The surface covered by this nanobody is almost entirely helical, with acidic side chains set among small polar and nonpolar ones. It belongs to a hemerythrin-like domain-containing protein from Actinomycetota, of which the sequence shown may be a single domain. All structures and binding outcomes here are computational estimates, and none has been measured.

Target sequence: MSLVQWSDDLKTGVCGVDCQHKALIRMLSGLYSIAEKSQDREVVSEAASLLADFVVEHFQCEEKTMRDIVYPAYESHKKQHDEFACKVAEIVQHFDESGDNGSLTTSVQSYMVPWLIEHFTKTDKEMAGFIAGGPSGKAA

Starting nanobody: EVQLVESGGGLVQAGGSLGLSCSASGLTFSSATTGWYRQAPGKQREFVARILTGGGTIYADTVKGRFTISRDNAKNTVYLQMNSLKPEDTAVYYCSSREPGGLRYWGQGTLVTVSS

In silico complex, binder last:
């Protein structure tokens, strides 16, 4: 079953961001599938750990871009990043402690996917709109 | 600044034992999830063992029963005891650690060579 698929509706128009967003979607779907099918705790644990690593790395790349362009909503955007990264870390730690595949798949499906879709289509598109509008960010 | 430094690598004969250690500065292992990974020449880096903040452990199937990960909080050091070593255990071994919500840090690696 496909949990989530990339679609052009998710594009921000910033190539580096869109490439990483595609990778996140594939990693989420991969983790969900592994957790549904595998009884091997270390296989599931490693897949979850890789997702958590990529989330932090991706957010730091976006944050660097926001700092470089002096993005006015940097602090509120970063706050969303920090909250999600912490929650993902909690989810991964809970799995490592419990070995509960069902709790992990529920967290992916019910928390991570909806959060990322909302973040990609709203918060990241706002950033992409600022980038496209030029250095001032205002209409002339 | 976070630094992880591995030590204890070397040459050992098949069937032998070797202990690795990882020391940290700028990171406290009792507050982090820390593990060992290994990479043989021409292969992808693979998971070996992990110790959680609460002390629970996870092992790759290929090392279960032979390797033991442990942590000494007073020395801020994580260990990997490797017993019944096989030539396929030959690799560069890396210490890796991450605090919740943070970046993963890596050491520079220590070479373990198991001769037949």
């Amino acid at each position: 079953m496909s949990l989530v698929q990339w679609s052009d509706d998710l594009k921000t128009g910033v190539c580096g961001v869109d490439c990483q967003h595609k990778a996140l979607i594939r990693m989420l779907s991969g983790l969900y599938s592994i957790a549904e099918k595998s009884q091997d705790r270390e296989v599931v644990s490693e897949a979850a750990s890789l997702l958590a690593d990529f989330v932090v790395e991706h957010f730091q790349c976006e944050e660097k871009t926001m700092r470089d362009i002096v993005y006015p909503a940097y602090e509120s955007h970063k706050k969303q990043h920090d909250e999600f990264a912490c929650k993902v870390a909690e989810i991964v730690q809970h799995f490592d402690e419990s070995g509960d595949n069902g709790s992990l798949t529920t967290s992916v499906q019910s928390y991570m996917v909806p959060w990322l879709i909302e973040h990609f289509t709203k918060t990241d598109k706002e950033m992409a709109g600022f980038i496209a509008g030029g250095p001032s960010g205002k209409a002339a | 600044e976070v630094q992880l430094v591995e030590s204890g690598g070397g040459l050992v004969q098949a069937g032998g034992s070797l202990g690795l250690s990882c020391s940290a500065s700028g990171l406290t292992f009792s507050s982090a999830t820390t593990g060992w990974y290994r990479q043989a020449p021409g292969k992808q880096r693979e998971f070996v063992a992990r110790i959680l903040t609460g002390g629970g452990t996870i092992y790759a199937d290929t090392v279960k029963g032979r390797f033991t990960i442990s942590r000494d909080n007073a020395k801020n050091t994580v260990y990997l005891q490797m017993n019944s070593l096989k030539p396929e255990d030959t690799a560069v071994y890396y210490c890796s650690s991450r605090e919740p919500g943070g970046l993963r840090y890596w050491g520079q690696g220590t070479l373990v060579t198991v001769s037949s």

Numbering is sequential along each chain, without an antibody numbering scheme. In the starting model, the binder's framework and CDR2 meet target residues Glu42, Ser45 and Glu46, while CDR2 also reaches Gln93, Asp96 and Glu97. CDR3 lies along the target from Ser49 to Gln60. Each variant makes one substitution in the running best, initially the starting nanobody, and is compared with it.

## Isoleucine at position 101

G101I places a branched hydrocarbon side chain in CDR3, where the binder's Gly101 only grazes target Val56, Ala85 and Ala89. Carrying G101I, the binder is essentially unchanged in predicted binding, and the starting design remains the running best. Ile101 rests against target Asp82, Ala85 and Cys86. There appears to be room for a side chain here, but the added nonpolar contact brings no evident benefit.

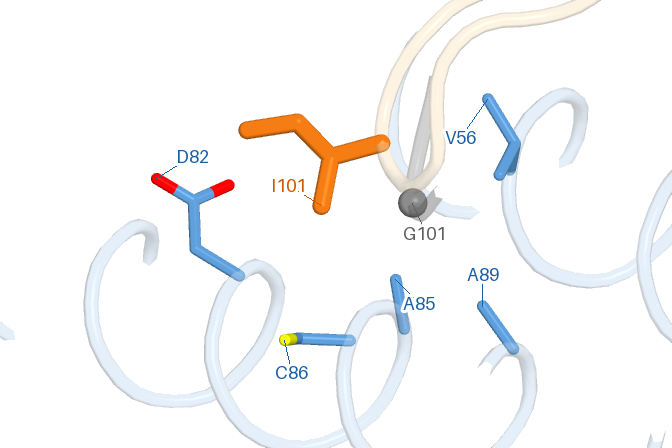
G101I beside target Val56, Asp82, Ala85, Cys86 and Ala89, with the old residue in gray, the new one in orange and the target in blue. Here and below, any dashes link polar atoms that lie close in one sampled model; the description keeps to bonds found in a majority of the models.

## Asparagine at position 101

G101N gives the same glycine, with its slight contacts to target Val56, Ala85 and Ala89, a small polar amide. With this substitution the predicted affinity rises, and the variant becomes the running best. Asn101 itself only brushes target Ala85 and Cys86. Elsewhere in CDR3, Arg98 gains a hydrogen bond to the backbone of target Ser49, while Leu103 no longer lies against target Val56 and Gln60. The benefit may therefore come from a resettling of the loop.

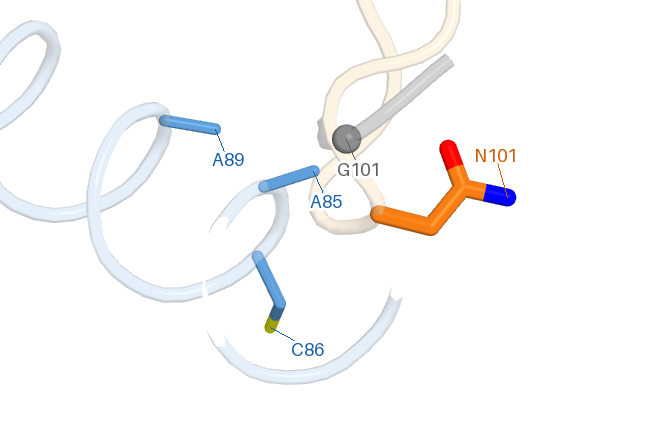
G101N with target Ala85, Cys86 and Ala89.

## Asparagine at position 98

R98N shortens and neutralizes the binder's Arg98 in CDR3, which hydrogen-bonds to target Ser49, including its backbone, and forms a salt bridge with target Asp53. The substitution is predicted to be strongly unfavorable. The variant cannot be placed on the target with confidence, so its contacts are unknown. Asparagine can donate hydrogen bonds, but it probably lacks the reach and charge needed here.

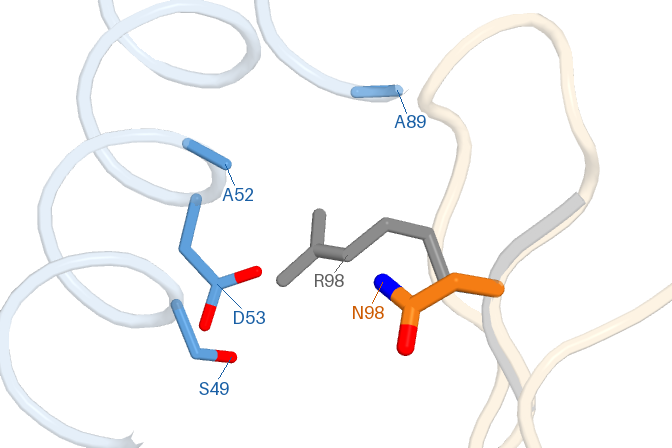
R98N laid onto the earlier design's pose, with target Ser49, Ala52, Asp53 and Ala89.

## Tyrosine at position 52

L52Y introduces an aromatic ring into CDR2, where the binder's Leu52 sits against target Asp96 and Glu97. The computed verdict is that it greatly destabilizes binding. No reliable arrangement of the complex emerges. A long, rigid ring may simply be too large for the space that leucine occupies.

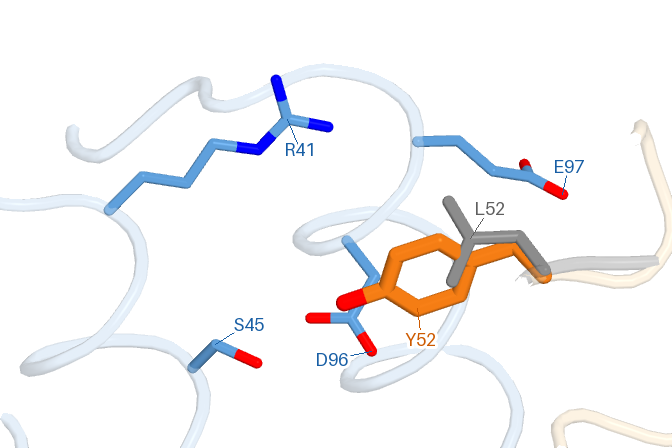
L52Y laid onto the earlier design's pose, with target Arg41, Ser45, Asp96 and Glu97.

## Valine at position 102

G102V adds a branched side chain to the binder's Gly102, a CDR3 residue in faint contact with target Val56, Ala85 and Ala89. The binder bearing it is predicted to engage the target far less tightly than the running best does. Its position on the target is uncertain. Although the neighboring surface is nonpolar, the loop may need glycine's small size or backbone freedom at this point.

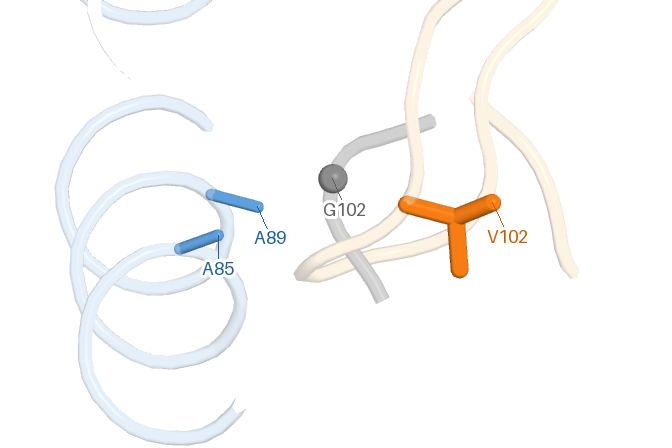
G102V laid onto the earlier design's pose, with target Ala85 and Ala89.

## Valine at position 52

L52V trims a carbon from the CDR2 leucine that lies against target Asp96 and Glu97. Carrying L52V, the binder is improved in predicted binding and becomes the running best, with Asn101 retained. Val52 touches the same target residues, so the contacts alone do not explain the gain. Taken with the tyrosine result, it suggests a confined site that suits a compact side chain.

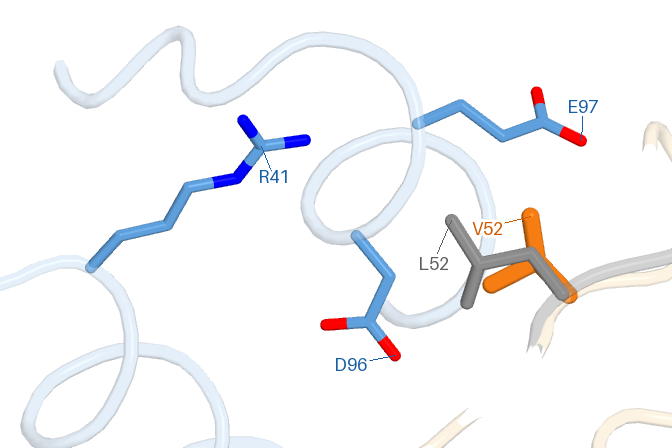
L52V with target Arg41, Asp96 and Glu97.

## Valine at position 54

G54V alters the binder's Gly54 in CDR2, which just reaches target Glu97. Modelled affinity falls steeply with this substitution. The modelling yields no trustworthy complex. Valine branches close to the backbone and may be incompatible with the shape of this loop, and it offers nothing polar to the nearby carboxylate.

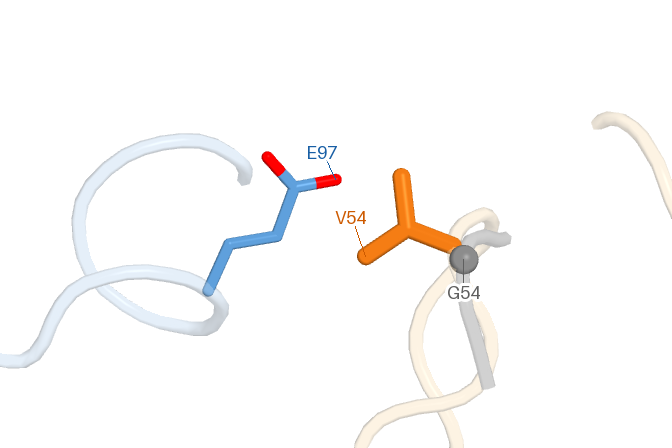
G54V laid onto the earlier design's pose, with target Glu97.

## Tyrosine at position 101

N101Y enlarges the binder's Asn101, which lightly touches target Ala85 and Cys86. The prediction is highly unfavorable, and Asn101 stays. No dependable binding geometry is found. Since glycine, isoleucine and asparagine are all accommodated, the likeliest explanation is that the ring exceeds the room available.

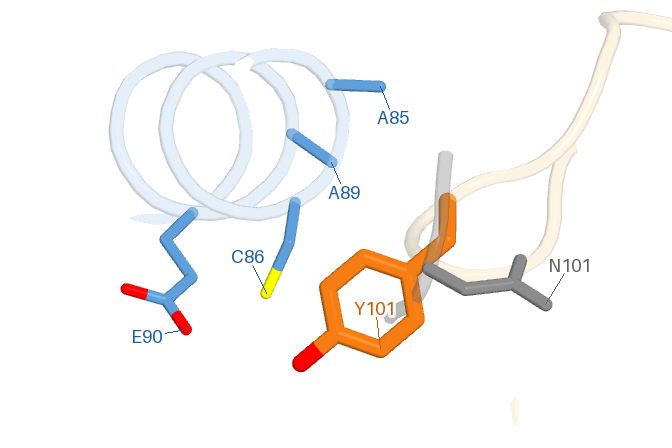
N101Y with target Ala85, Cys86, Ala89 and Glu90.

## Histidine at position 50

R50H replaces the binder's Arg50 in CDR2, which in the running best hydrogen-bonds to target Ser45 and forms salt bridges with target Glu46 and Asp96. The substitution is computed to be severely destabilizing for binding. The variant has no well-defined place on the target. Histidine is shorter and mostly uncharged at neutral pH, so it probably cannot link these acidic residues as arginine does.

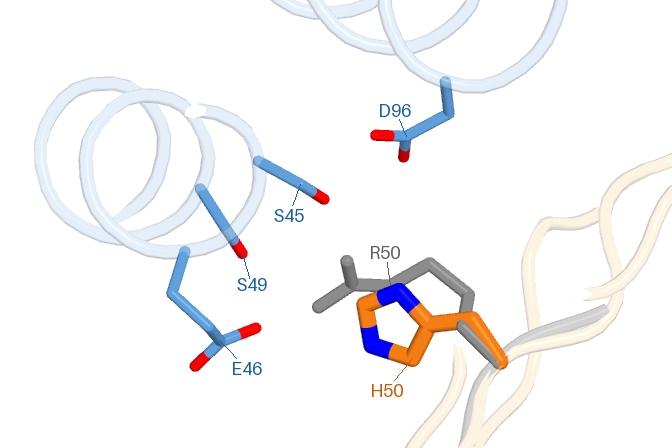
R50H laid onto the earlier design's pose, with target Ser45, Glu46, Ser49 and Asp96.

## Leucine at position 50

R50L puts a hydrocarbon in place of the same arginine, the partner of target Ser45, Glu46 and Asp96. This binder is expected to hold the target much less tightly than the running best does. Again the complex cannot be modelled reliably. That polar and nonpolar replacements fare alike points to a need for a long, positively charged side chain.

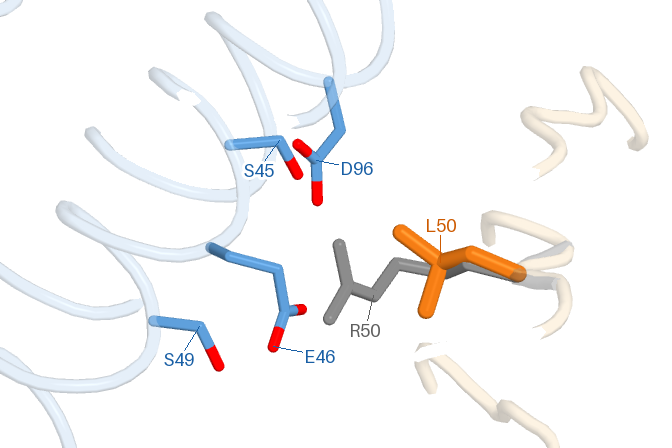
R50L laid onto the earlier design's pose, with target Ser45, Glu46, Ser49 and Asp96.

## Tyrosine at position 98

R98Y substitutes a phenol for the binder's Arg98, which bonds to target Ser49 and pairs with target Asp53. Carrying R98Y, the binder is greatly impaired in predicted binding. Its orientation on the target is left unresolved. Tyrosine has more reach than asparagine and can also donate a hydrogen bond, which suggests that these properties are insufficient without arginine's charge and flexibility.

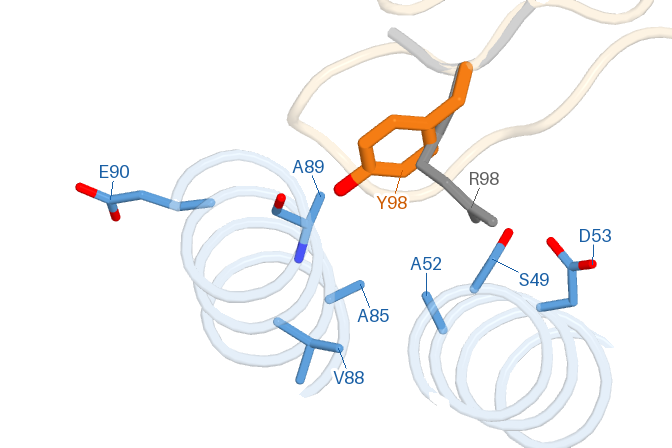
R98Y laid onto the earlier design's pose, with target Ser49, Ala52, Asp53, Ala85, Val88, Ala89 and Glu90.

## Serine at position 102

G102S adds a small hydroxyl-bearing side chain where the binder's Gly102 skims target Val56, Ala85 and Ala89. Predicted affinity drops sharply. Ser102 keeps only a marginal contact with target Val56, and the binder's Arg50, over in CDR2, loses its salt bridge with target Asp96. Even a small addition here seems to shift how the whole binder sits, consistent with the valine result.

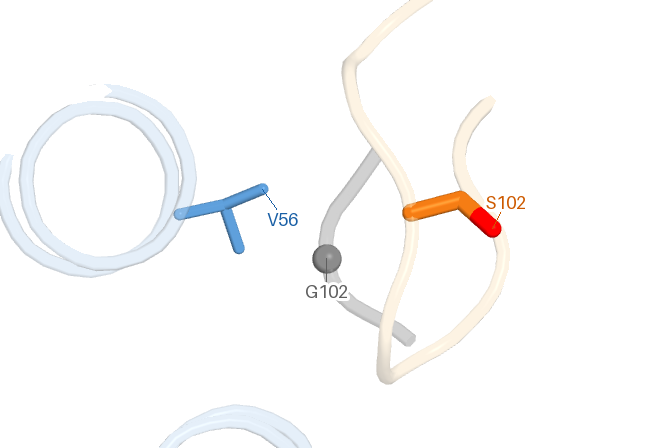
G102S with target Val56, the old binder laid onto the new pose.

## Asparagine at position 54

G54N introduces an amide at the CDR2 glycine that lies at the edge of contact with target Glu97. The substitution is predicted to be favorable, and it joins Val52 and Asn101 in the running best. Asn54 now rests against Glu97. Asparagine is polar and, unlike valine, readily adopts backbone conformations typical of glycine, so it may add contact while preserving the loop's shape.

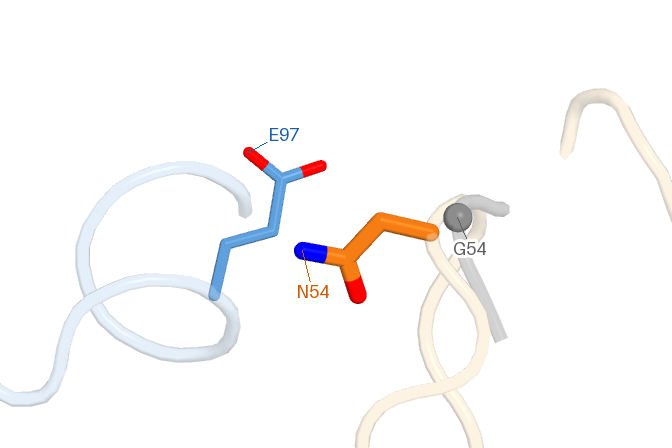
G54N with target Glu97.

## Lysine at position 104

R104K exchanges one basic residue for another in CDR3, where the binder's Arg104 hydrogen-bonds to target Ser49 and forms a salt bridge with target Asp53. The computed effect on binding is about neutral, and the running best keeps arginine. Lys104 preserves these interactions and also lies closely against Asp53. A positive charge on a long, flexible side chain appears to be sufficient here.

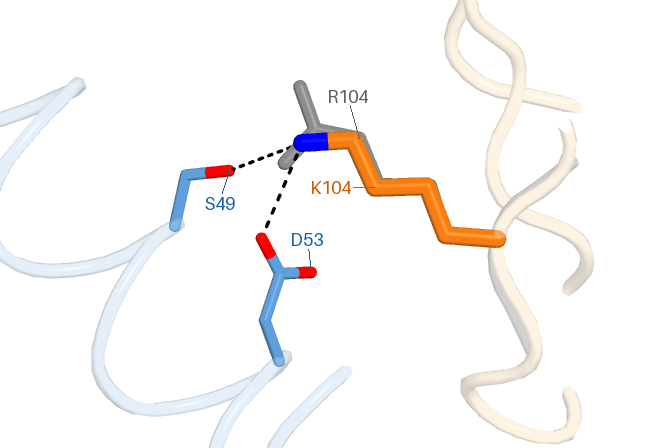
R104K with target Ser49 and Asp53.

## Asparagine at position 102

G102N places an amide on the binder's Gly102, which has only glancing contact with target Val56, Ala85 and Ala89. The variant is predicted to engage the target far more weakly than the running best does.

Asn102 grazes target Val56 and Gln60, and the interface rearranges. The binder gains hydrogen bonds from Asn54 to target Glu97 and from Asn101 to the backbone of target Cys86, and its Arg98 comes against target Ala52. However, Arg98 loses its side-chain hydrogen bond with target Ser49, and the binder's Val52 parts from Glu97. As with valine and serine, a side chain here probably distorts the fit, and the new bonds do not compensate.

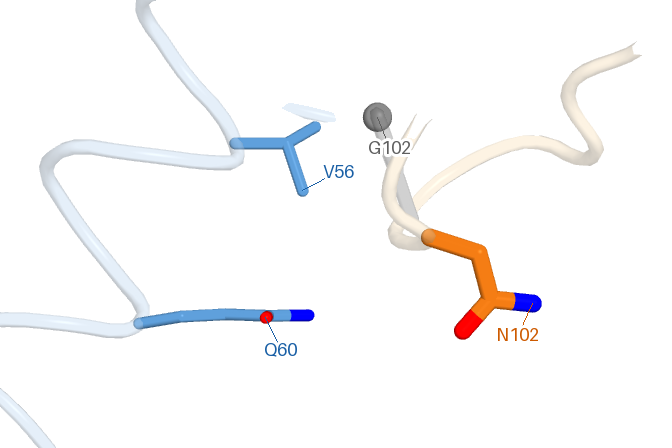
G102N with target Val56 and Gln60, the old binder laid onto the new pose.

## Leucine at position 33

T33L changes the binder's Thr33 in CDR1, which makes slight contact with target Gln93 and Asp96. Carrying T33L, the binder is severely impaired in modelled binding. No credible complex is obtained. Threonine's sparse contacts do not account for so large a loss, although the bulkier, nonpolar leucine may crowd this polar patch.

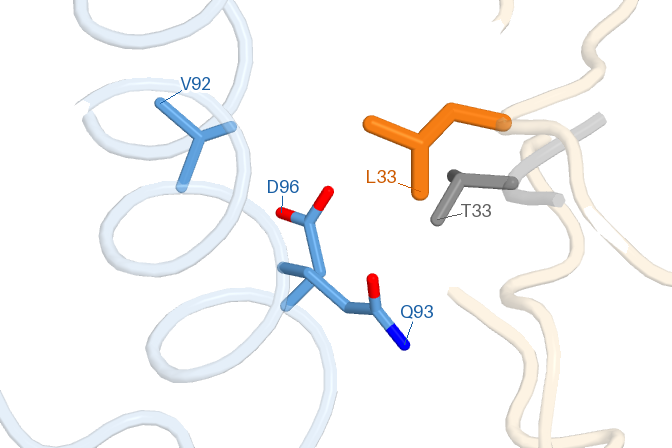
T33L with target Val92, Gln93 and Asp96.

## Isoleucine at position 53

T53I removes the hydroxyl of the binder's Thr53, a CDR2 residue that hydrogen-bonds to target Gln93 and Glu97. Predicted affinity holds roughly steady, and the running best retains threonine. Ile53 lies against Gln93 without those hydrogen bonds. Either the nonpolar contact offsets their loss, or they contribute little because water can satisfy the same groups.

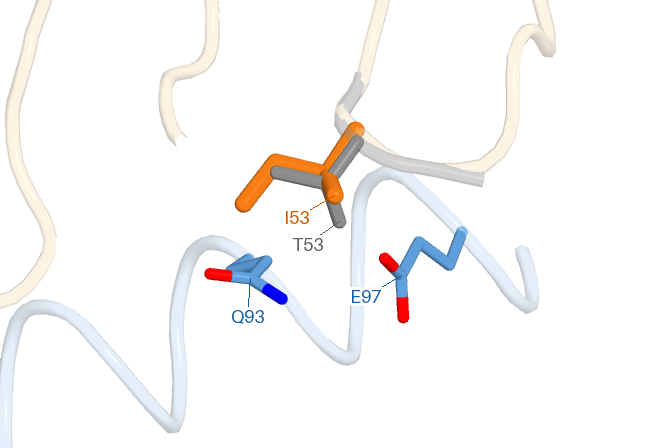
T53I with target Gln93 and Glu97.

## Valine at position 98

R98V puts a short, nonpolar side chain in place of the binder's Arg98, the partner of target Ser49 and Asp53. The substitution is predicted to be very unfavorable. The variant finds no convincing fit on the target. Valine, like asparagine and tyrosine, cannot form the salt bridge, which supports the inference that this position depends on a long, charged side chain.

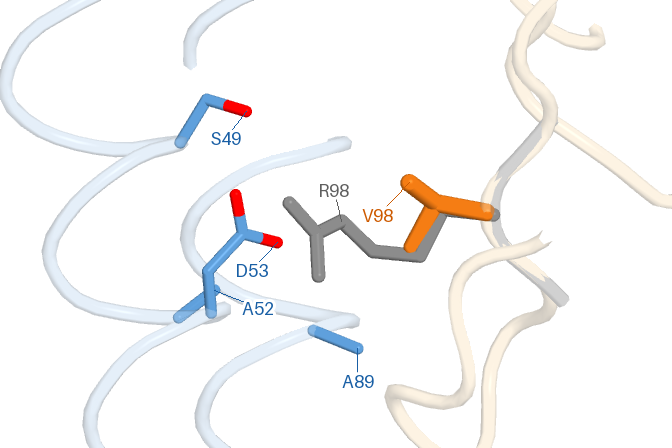
R98V laid onto the earlier design's pose, with target Ser49, Ala52, Asp53 and Ala89.

## The resulting design and the preferences of the target

The best design overall carries L52V, G54N and G101N. Its interface is modelled with confidence, and it is predicted to bind far better than the starting nanobody.

Final sequence: EVQLVESGGGLVQAGGSLGLSCSASGLTFSSATTGWYRQAPGKQREFVARIVTNGGTIYADTVKGRFTISRDNAKNTVYLQMNSLKPEDTAVYYCSSREPNGLRYWGQGTLVTVSS

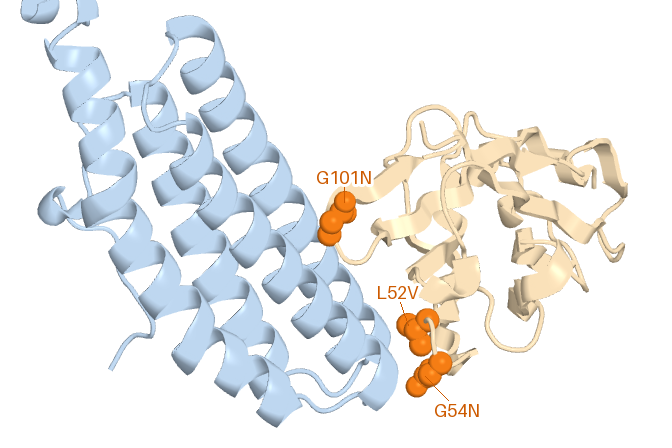
The whole final complex, with the target in pale blue, the binder in pale orange and the side chains that differ from the start as orange spheres.

The predictions favor a binder that meets this acidic surface with well-placed positive charges. Binder Arg50 engages target Ser45, Glu46 and Asp96, and binder Arg98 engages target Ser49 and Asp53; neither tolerates any replacement tried. Binder position 104 also serves Ser49 and Asp53, and accepts arginine or lysine. The binder's Tyr37, Phe47 and Ile58 add contact around target Glu42, Glu46 and Asp96, while its Asp61 sits near the like charges of target Asp40 and Glu42. These last positions are untested, so their importance is unknown.

Around the arginines, the predictions favor modest side chains in the binder: valine at 52 against target Asp96 and Glu97, asparagine at 54 beside target Glu97, and asparagine at 101 near target Ala85 and Cys86. Binder position 53 accepts threonine or isoleucine against target Gln93. The changes they disfavor in the binder are uncharged residues at 50 or 98, tyrosine at 52 or 101, valine at 54, leucine at 33, and every replacement tried for Gly102, a residue that appears to matter greatly despite making so little contact.